A proline set within a strand marks one side of the site studied here, on a DUF1579 domain-containing protein from Bacteroidota. Every structure and verdict below comes from computation, with nothing measured in an assay.

Target: MNIKKTTLILAVMTVFAASPQFSFAQADTKKPDAYTQMLDYSRPGANHELLRRITGTWKFHDVQRPFVKGTLTRKPIYNGRFYAIQIKGGKLSVPVADGKMIEEFYSSQQIEGYDNVRQKFVMTSINNHIGSDIQFQTGTYDPRTQEFTFYGESELIRGEVKKDKRILKIIDATHYSETYYEINDGKSEKVRELDNEKTGD

Starting minibinder: MSIREFLKYLKEKLKSGELSPEEVLEEAIEWAEKNGYKAELEEFNNQPFIPGSYAFGEIDPKNILWVYLITSKALYRLEISKKS

Computed backbone of the complex, before any changes:
Amino acid sequence: MNIKKTTLILAVMTVFAASPQFSFAQADTKKPDAYTQMLDYSRPGANHELLRRITGTWKFHDVQRPFVKGTLTRKPIYNGRFYAIQIKGGKLSVPVADGKMIEEFYSSQQIEGYDNVRQKFVMTSINNHIGSDIQFQTGTYDPRTQEFTFYGESELIRGEVKKDKRILKIIDATHYSETYYEINDGKSEKVRELDNEKTGD
Amino acid sequence: MSIREFLKYLKEKLKSGELSPEEVLEEAIEWAEKNGYKAELEEFNNQPFIPGSYAFGEIDPKNILWVYLITSKALYRLEISKKS
């Protein structure tokens, strides 16, 4: 007789083949019902595939100050509907009191995606540095320049809202840049440029 | 003017907007030089992007005036203390 093999069957019976209903053109005859619209908007499409182009492990540095550097990963989650981004930077100094500084390595977690309903790229960000809120950005992509343009706001002091712009330019399969701007009275001032080089998939 | 009166002056000018955060740092350096204080500035360049500029100051129990400037590029710490 046999064998007591405890088989974890319940973990196996979940396999369902992916049903590809991505990005099909539809004749403009009739508005789908509400449930069909919700399902269609929930599927990853061409704009989610744009984010797939920068999947992987990257090292980055500031162009003008190369000692400002770090690494990041960009991974698809939920079948490419979103991307999880983990950033690790260098040692930061933070004032605490009476001239004293503490040091810790920079860490940030971001989620990036595309909102099919609003037709915008979206990003949220948290980090281990100054700030109390989940930062949120929205953006667009220009295929002629291969640039994503994100806009955000932060309020580190009550009533003092600061606006920013971030341009992510895809250069090639192993390089992209990120350029940061402050926006004051509608005018953009470039304040940082990061060069990103792919180090792994 | 005393170091405590000077810090009060800086705070009032920053709050009113008559001085920007960057100008607060410059003013503190100039005041220190004119009033016989030692001013030492340290720059901490490895900072994340933070839009905007912010300044603040404090006097510690040893009567050292500390002035900080946080910008989108760096953090600056100014130490103002009596000479010798």

Residues belong to the binder unless marked as the target's. Each variant is compared with the template, the best design so far, and replaces it only by improving on it.

## Variant 1

Problem: Is N46T+Q47M+I50P favourable for predicted binding?

Solution: No, highly unfavourable. In the template, N46 and I50 rest on target L92 and I130, while Q47 hydrogen-bonds to target S93 and R192. The variant has no reliable pose, so no single mutation can be blamed.

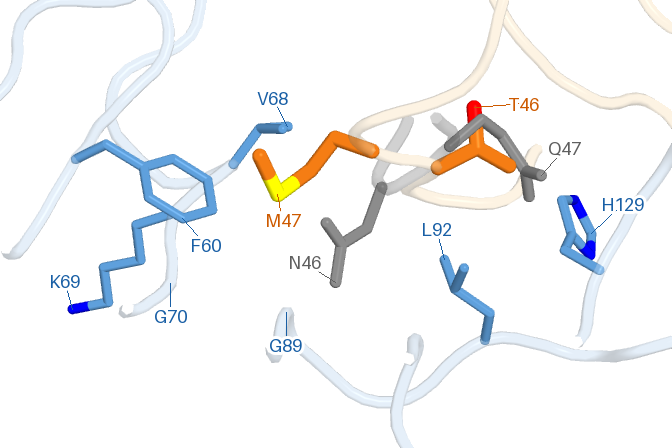
Q47M and N46T near target L92 and H129, with old side chains gray, new ones orange and target residues blue. These views use one predicted model apiece and draw its polar contacts as dashes; only those that persist from model to model count as bonds in the text.

## Variant 2

Problem: Does F44S+Y54I+Y68V strengthen or weaken the modelled grip?

Solution: It weakens it severely, leaving no dependable pose. Three aromatic rings disappear: F44 from target S93 and M101, Y54 from target L156, I157 and K162, and Y68 from target P95. Smaller replacements probably cover too little surface.

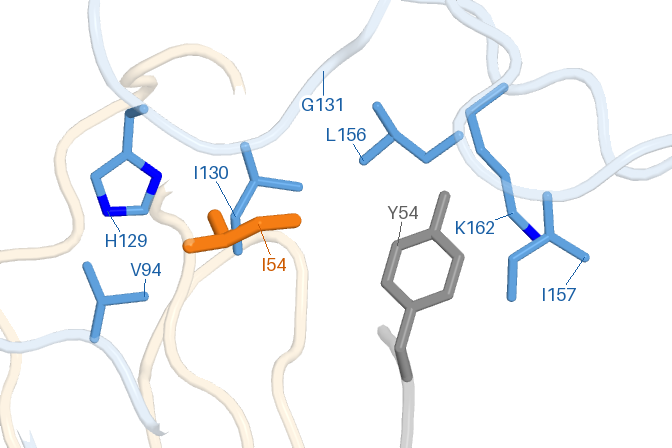
Y54I overlaid on the template's pose, near target L156, I157 and K162.

## Variant 3

Problem: True or false: P61I lowers predicted affinity.

Solution: True. P61 only grazes target D98, and isoleucine finds no steady partner. Elsewhere, P48 and K73 lose target L92 and V191, suggesting that proline helps by shaping its loop.

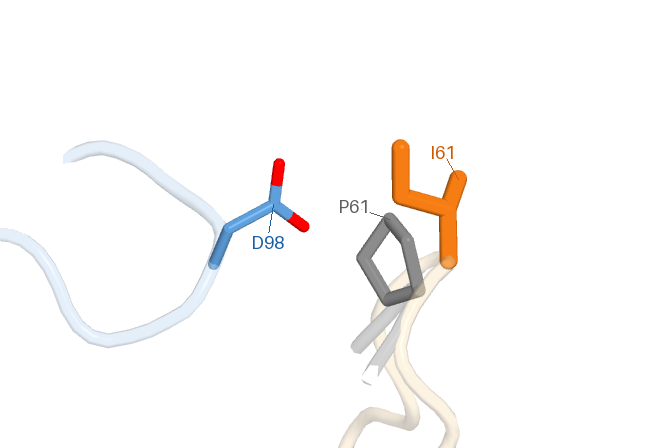
P61I beside target D98.

## Variant 4

Problem: Do the predictions favour E43V+P51R+S72D?

Solution: No, it fares far worse and cannot be placed confidently. Valine cannot keep E43's salt bridge with target R65. Arginine replaces a proline lying against target K162, and aspartate replaces a serine bonded to target E182, so both may meet like charges.

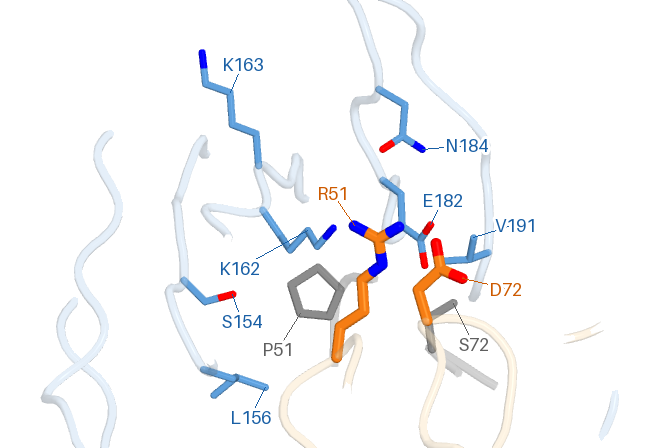
P51R and S72D overlaid on the template's pose, near target K162 and E182.

## Variant 5

Problem: Does N45D tighten or loosen computed binding?

Solution: It loosens it drastically, and no credible pose emerges. N45 lies against target F67. Aspartate has nearly the same shape, so its charge or altered hydrogen bonding may be responsible, but the contacts cannot say.

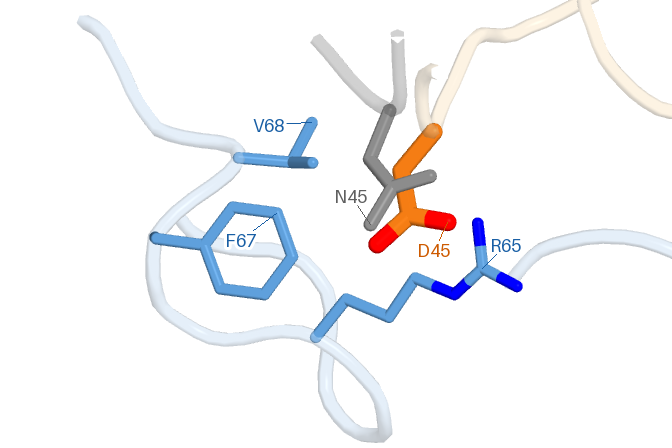
N45D overlaid on the template's pose, near target R65 and F67.

## Variant 6

Problem: True or false: N46I+P48S+P61D reduces expected affinity.

Solution: True, by a wide margin, with no trustworthy pose. N46 and P48 both touch target L92, P48 also reaches target Y106 and H129, and P61 sits near target D98. Removing two prolines may leave the loops too flexible.

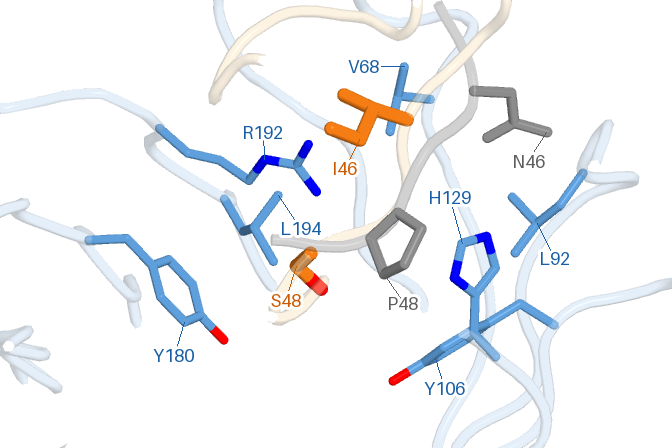
P48S and N46I overlaid on the template's pose, near target L92, Y106 and H129.

## Variant 7

Problem: Is F56W a favourable change in the model?

Solution: Yes, and it becomes the template. Both rings merely brush target P95, and P51 loses its packing on target D164, so the contacts leave the gain unexplained.

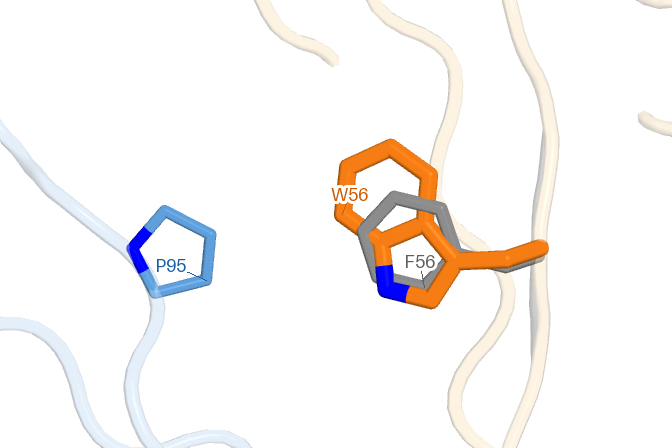
F56W beside target P95.

## Variant 8

Problem: Does F49A strengthen or weaken predicted binding?

Solution: It weakens it. Phenylalanine spans target D164, Y180, V191 and R192, whereas alanine keeps only the last. Nearby, N46 and P48 also lose contacts. Alanine probably offers too little surface or support for this loop.

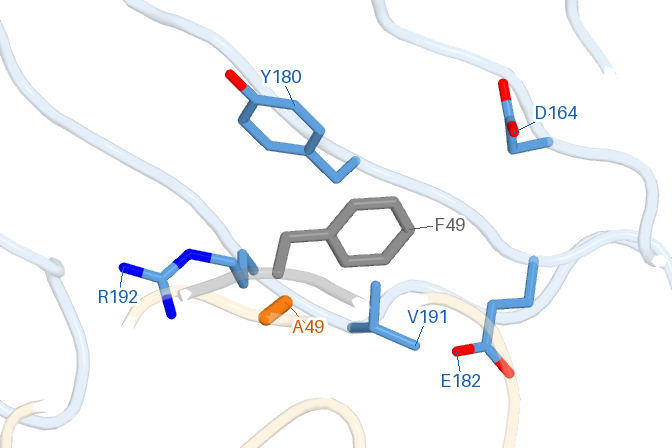
F49A near target D164, Y180, V191 and R192.

## Variant 9

Problem: True or false: with E22K+F49P+S53P, the binder is predicted to bind less well.

Solution: False; it is predicted to bind better, and all three mutations enter the template. The pose shifts. P49 leaves phenylalanine's patch for target L92, Y106 and H129, displacing P48 from the first two. Position 53 gains a backbone hydrogen bond to target K162, and N46 gains bonds to target S93. Position 22 makes no lasting contact either way. The prolines may stiffen the loop in a useful shape, though neither is tested alone.

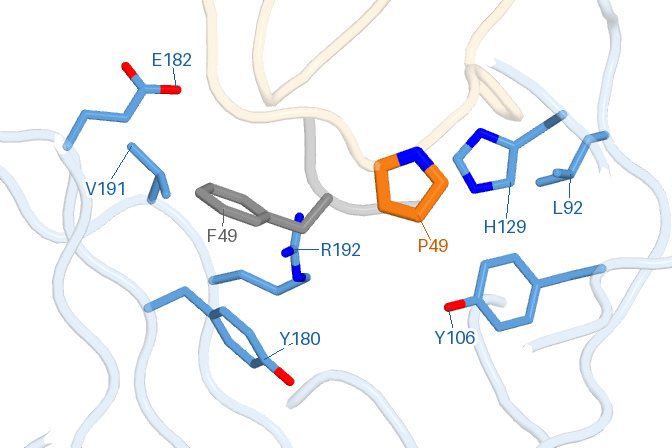
F49P among target L92, Y106, H129 and Y180.

## Variant 10

Problem: Is P48L+I50Y+Y54F favourable for modelled binding?

Solution: No, very unfavourable. Position 48 loses target V94 and I130, and position 50 trades target L156 for H129. Without its hydroxyl, F54 no longer bonds to the backbone of target L156 and E160. New hydrogen bonds from L48 and Y50 apparently cannot compensate.

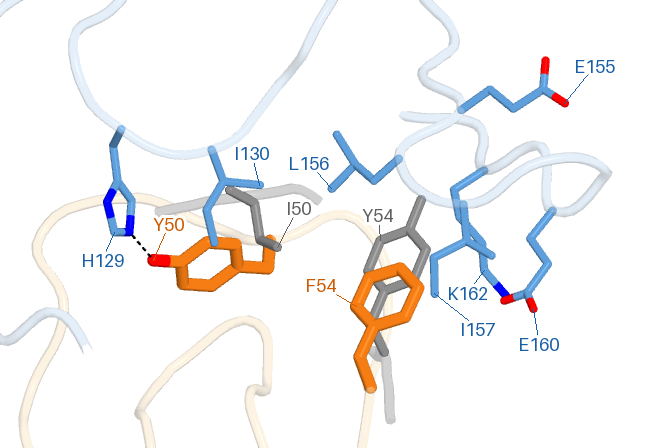
Y54F and I50Y near target H129, I130, L156 and E160.

## Variant 11

Problem: Does F44Y+P51L+K73D help or harm the computed grip?

Solution: It harms it greatly. Y44 keeps phenylalanine's contacts with target S93 and M101. L51 packs on target D164 and Y180, and D73 bonds through its backbone to target R65, where the old residues made only glancing contact. However, N46 loses target L92 and S93, which may outweigh those gains.

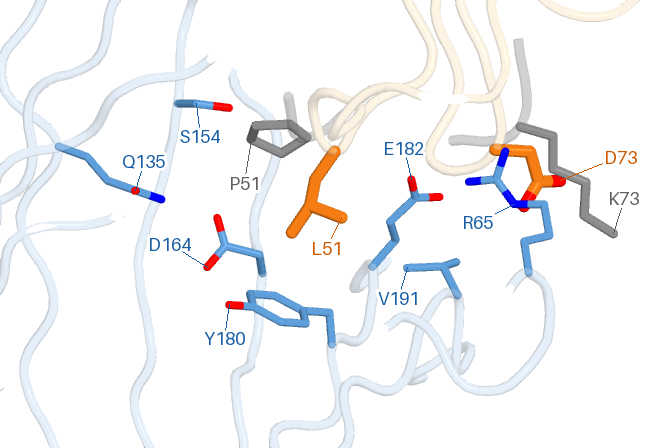
P51L and K73D near target R65, D164 and Y180.

## Variant 12

Problem: True or false: S72P lowers predicted affinity.

Solution: True, sharply. Proline still touches target V191, but serine's backbone hydrogen bond to target R65 goes, as do bonds from P53 and Y54 to target K162 and L156. Proline's constrained backbone may distort this loop and unseat the binder.

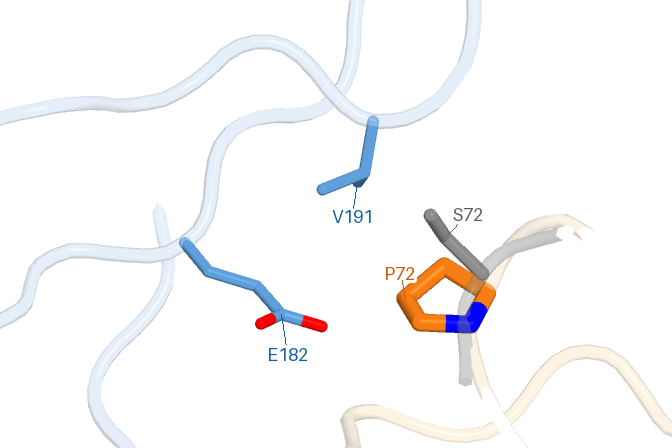
S72P near target E182 and V191.

## Variant 13

Problem: Do the predictions favour L14K+F44Y+Q47M?

Solution: Yes, and this becomes the template. K14 forms a salt bridge with target E160, where leucine had no steady contact. Y44 stays on target S93 and M101, and M47 packs against target R65 instead of hydrogen-bonding to it. The charge pair plausibly helps, but is not isolated. F44Y and Q47M each appeared in a losing variant, so a group's result does not settle each member's worth.

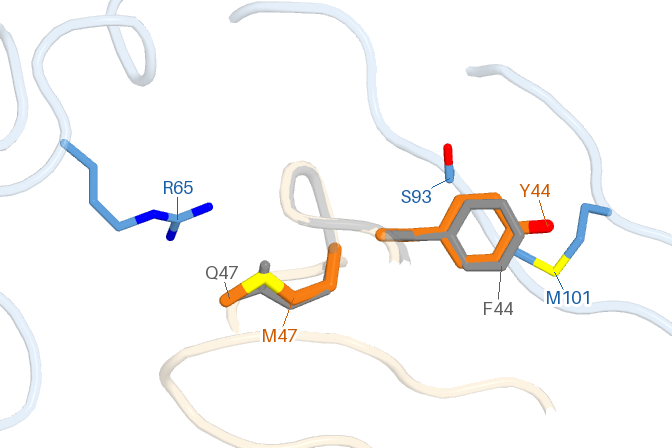
F44Y and Q47M near target R65, S93 and M101.

## Variant 14

Problem: Does W56I strengthen or weaken the expected grip?

Solution: It weakens it greatly. By now W56 packs on target P95, whereas isoleucine only skims target I157, and P49 loses target L92 and H129. Together with F56W, this suggests a preference for a broad aromatic ring, which can lie against proline.

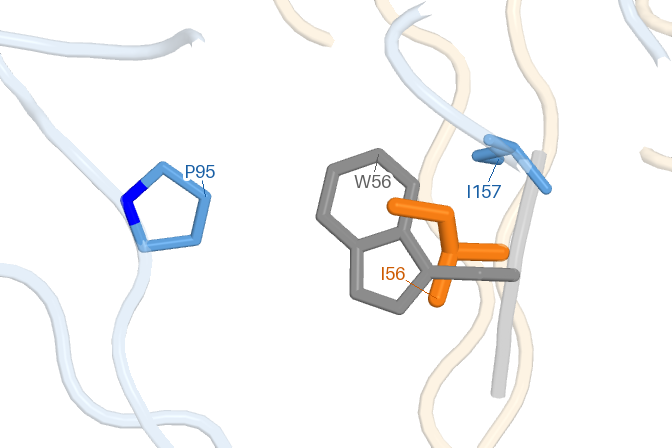
W56I near target P95 and I157.

## Variant 15

Problem: True or false: N46Y+G52Q+Y54T is predicted to bind less well.

Solution: True, far less well, with no reliable pose. Tyrosine is unlikely to reproduce N46's bonds to target K91 and S93. Glutamine may strain the loop where G52's backbone meets target E182, and threonine is probably too short for Y54's contacts with target L156 and E160.

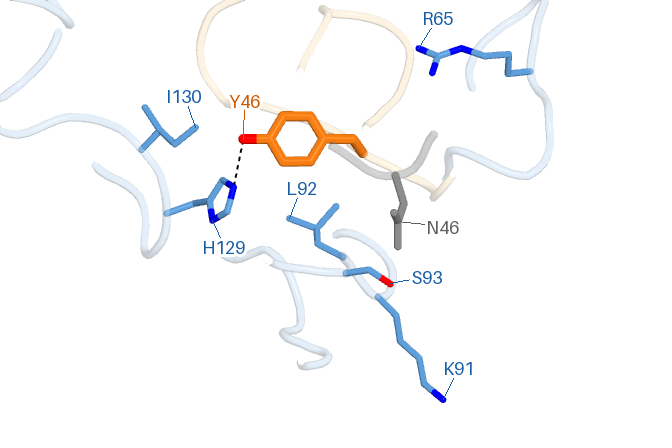
N46Y near target K91, L92 and S93.

## Variant 16

Problem: Is N45D+M47Q+Y68F favourable for computed binding?

Solution: No, unfavourable. D45 keeps target F67 and forms a salt bridge with target R65, which position 47 leaves for target G89, G90 and Y106. F68 retains target P95. Meanwhile N46 loses its bonds to target K91 and S93, a possible cost that the new charge pair does not repay.

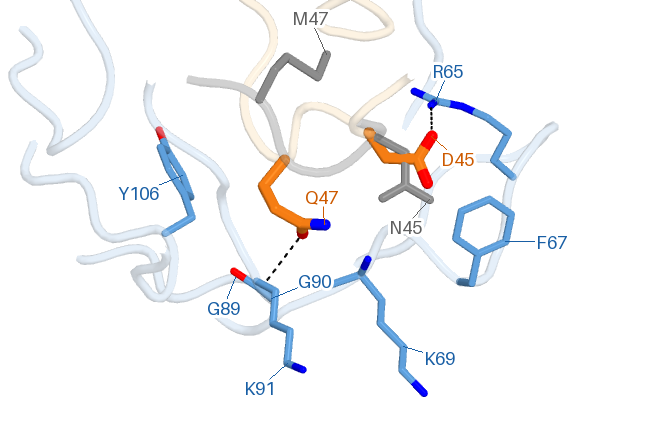
M47Q and N45D near target R65, F67 and G90, with the template overlaid on the new pose.

## Variant 17

Problem: Does N46T+W66Y+L75N tighten or loosen predicted binding?

Solution: It loosens it severely, leaving no credible pose. The mutations remove N46's hydrogen-bonding amide, shrink the ring on target D98 and G99, and put a polar group where L75 meets target P95. Any could contribute.

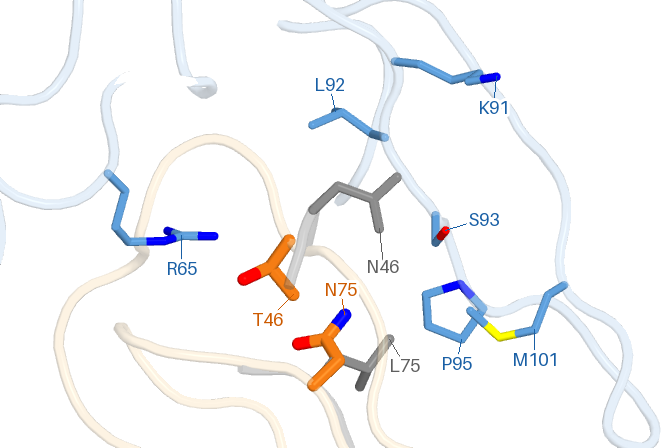
N46T and L75N overlaid on the template's pose, near target K91, S93 and P95.

## The best design

Variant 13 is the best overall, carrying L14K+E22K+F44Y+Q47M+F49P+S53P+F56W. It is predicted to bind far better than the starting design, with a confidently modelled interface.

Final sequence: MSIREFLKYLKEKKKSGELSPKEVLEEAIEWAEKNGYKAELEEYNNMPPIPGPYAWGEIDPKNILWVYLITSKALYRLEISKKS

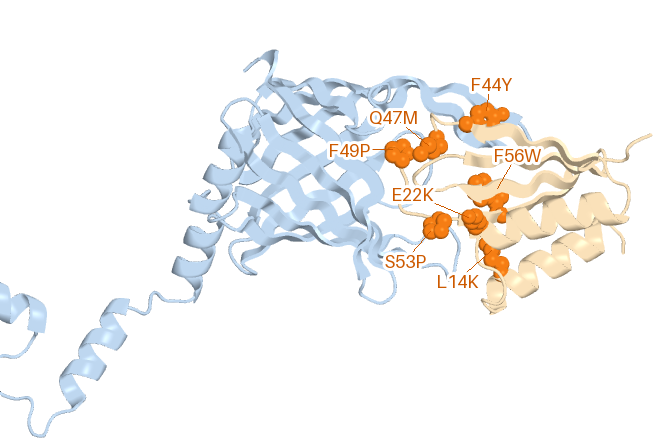
The final complex, with the target pale blue, the binder pale orange and mutated side chains as orange spheres.

The predictions favour a binder that surrounds target P95 with large, water-avoiding side chains: W56, Y68 and L75. They also favour a proline-rich loop, with P48 and P49 against the patch around target L92 and H129, and backbone bonds from G52 and P53 to target E182 and K162. N46 supplies a small amide for target K91 and S93, Y54 a ring and hydroxyl for target L156 through E160, and K14 a positive charge for target E160. Support for these loop, polar and charged choices comes mostly from combined mutations.

Single mutations argue against aspartate at 45, alanine at 49, isoleucine at 56 or 61, and proline at 72. Overall, the predictions disfavour adding local contacts at the expense of the hydrogen bonds around N46 and Y54.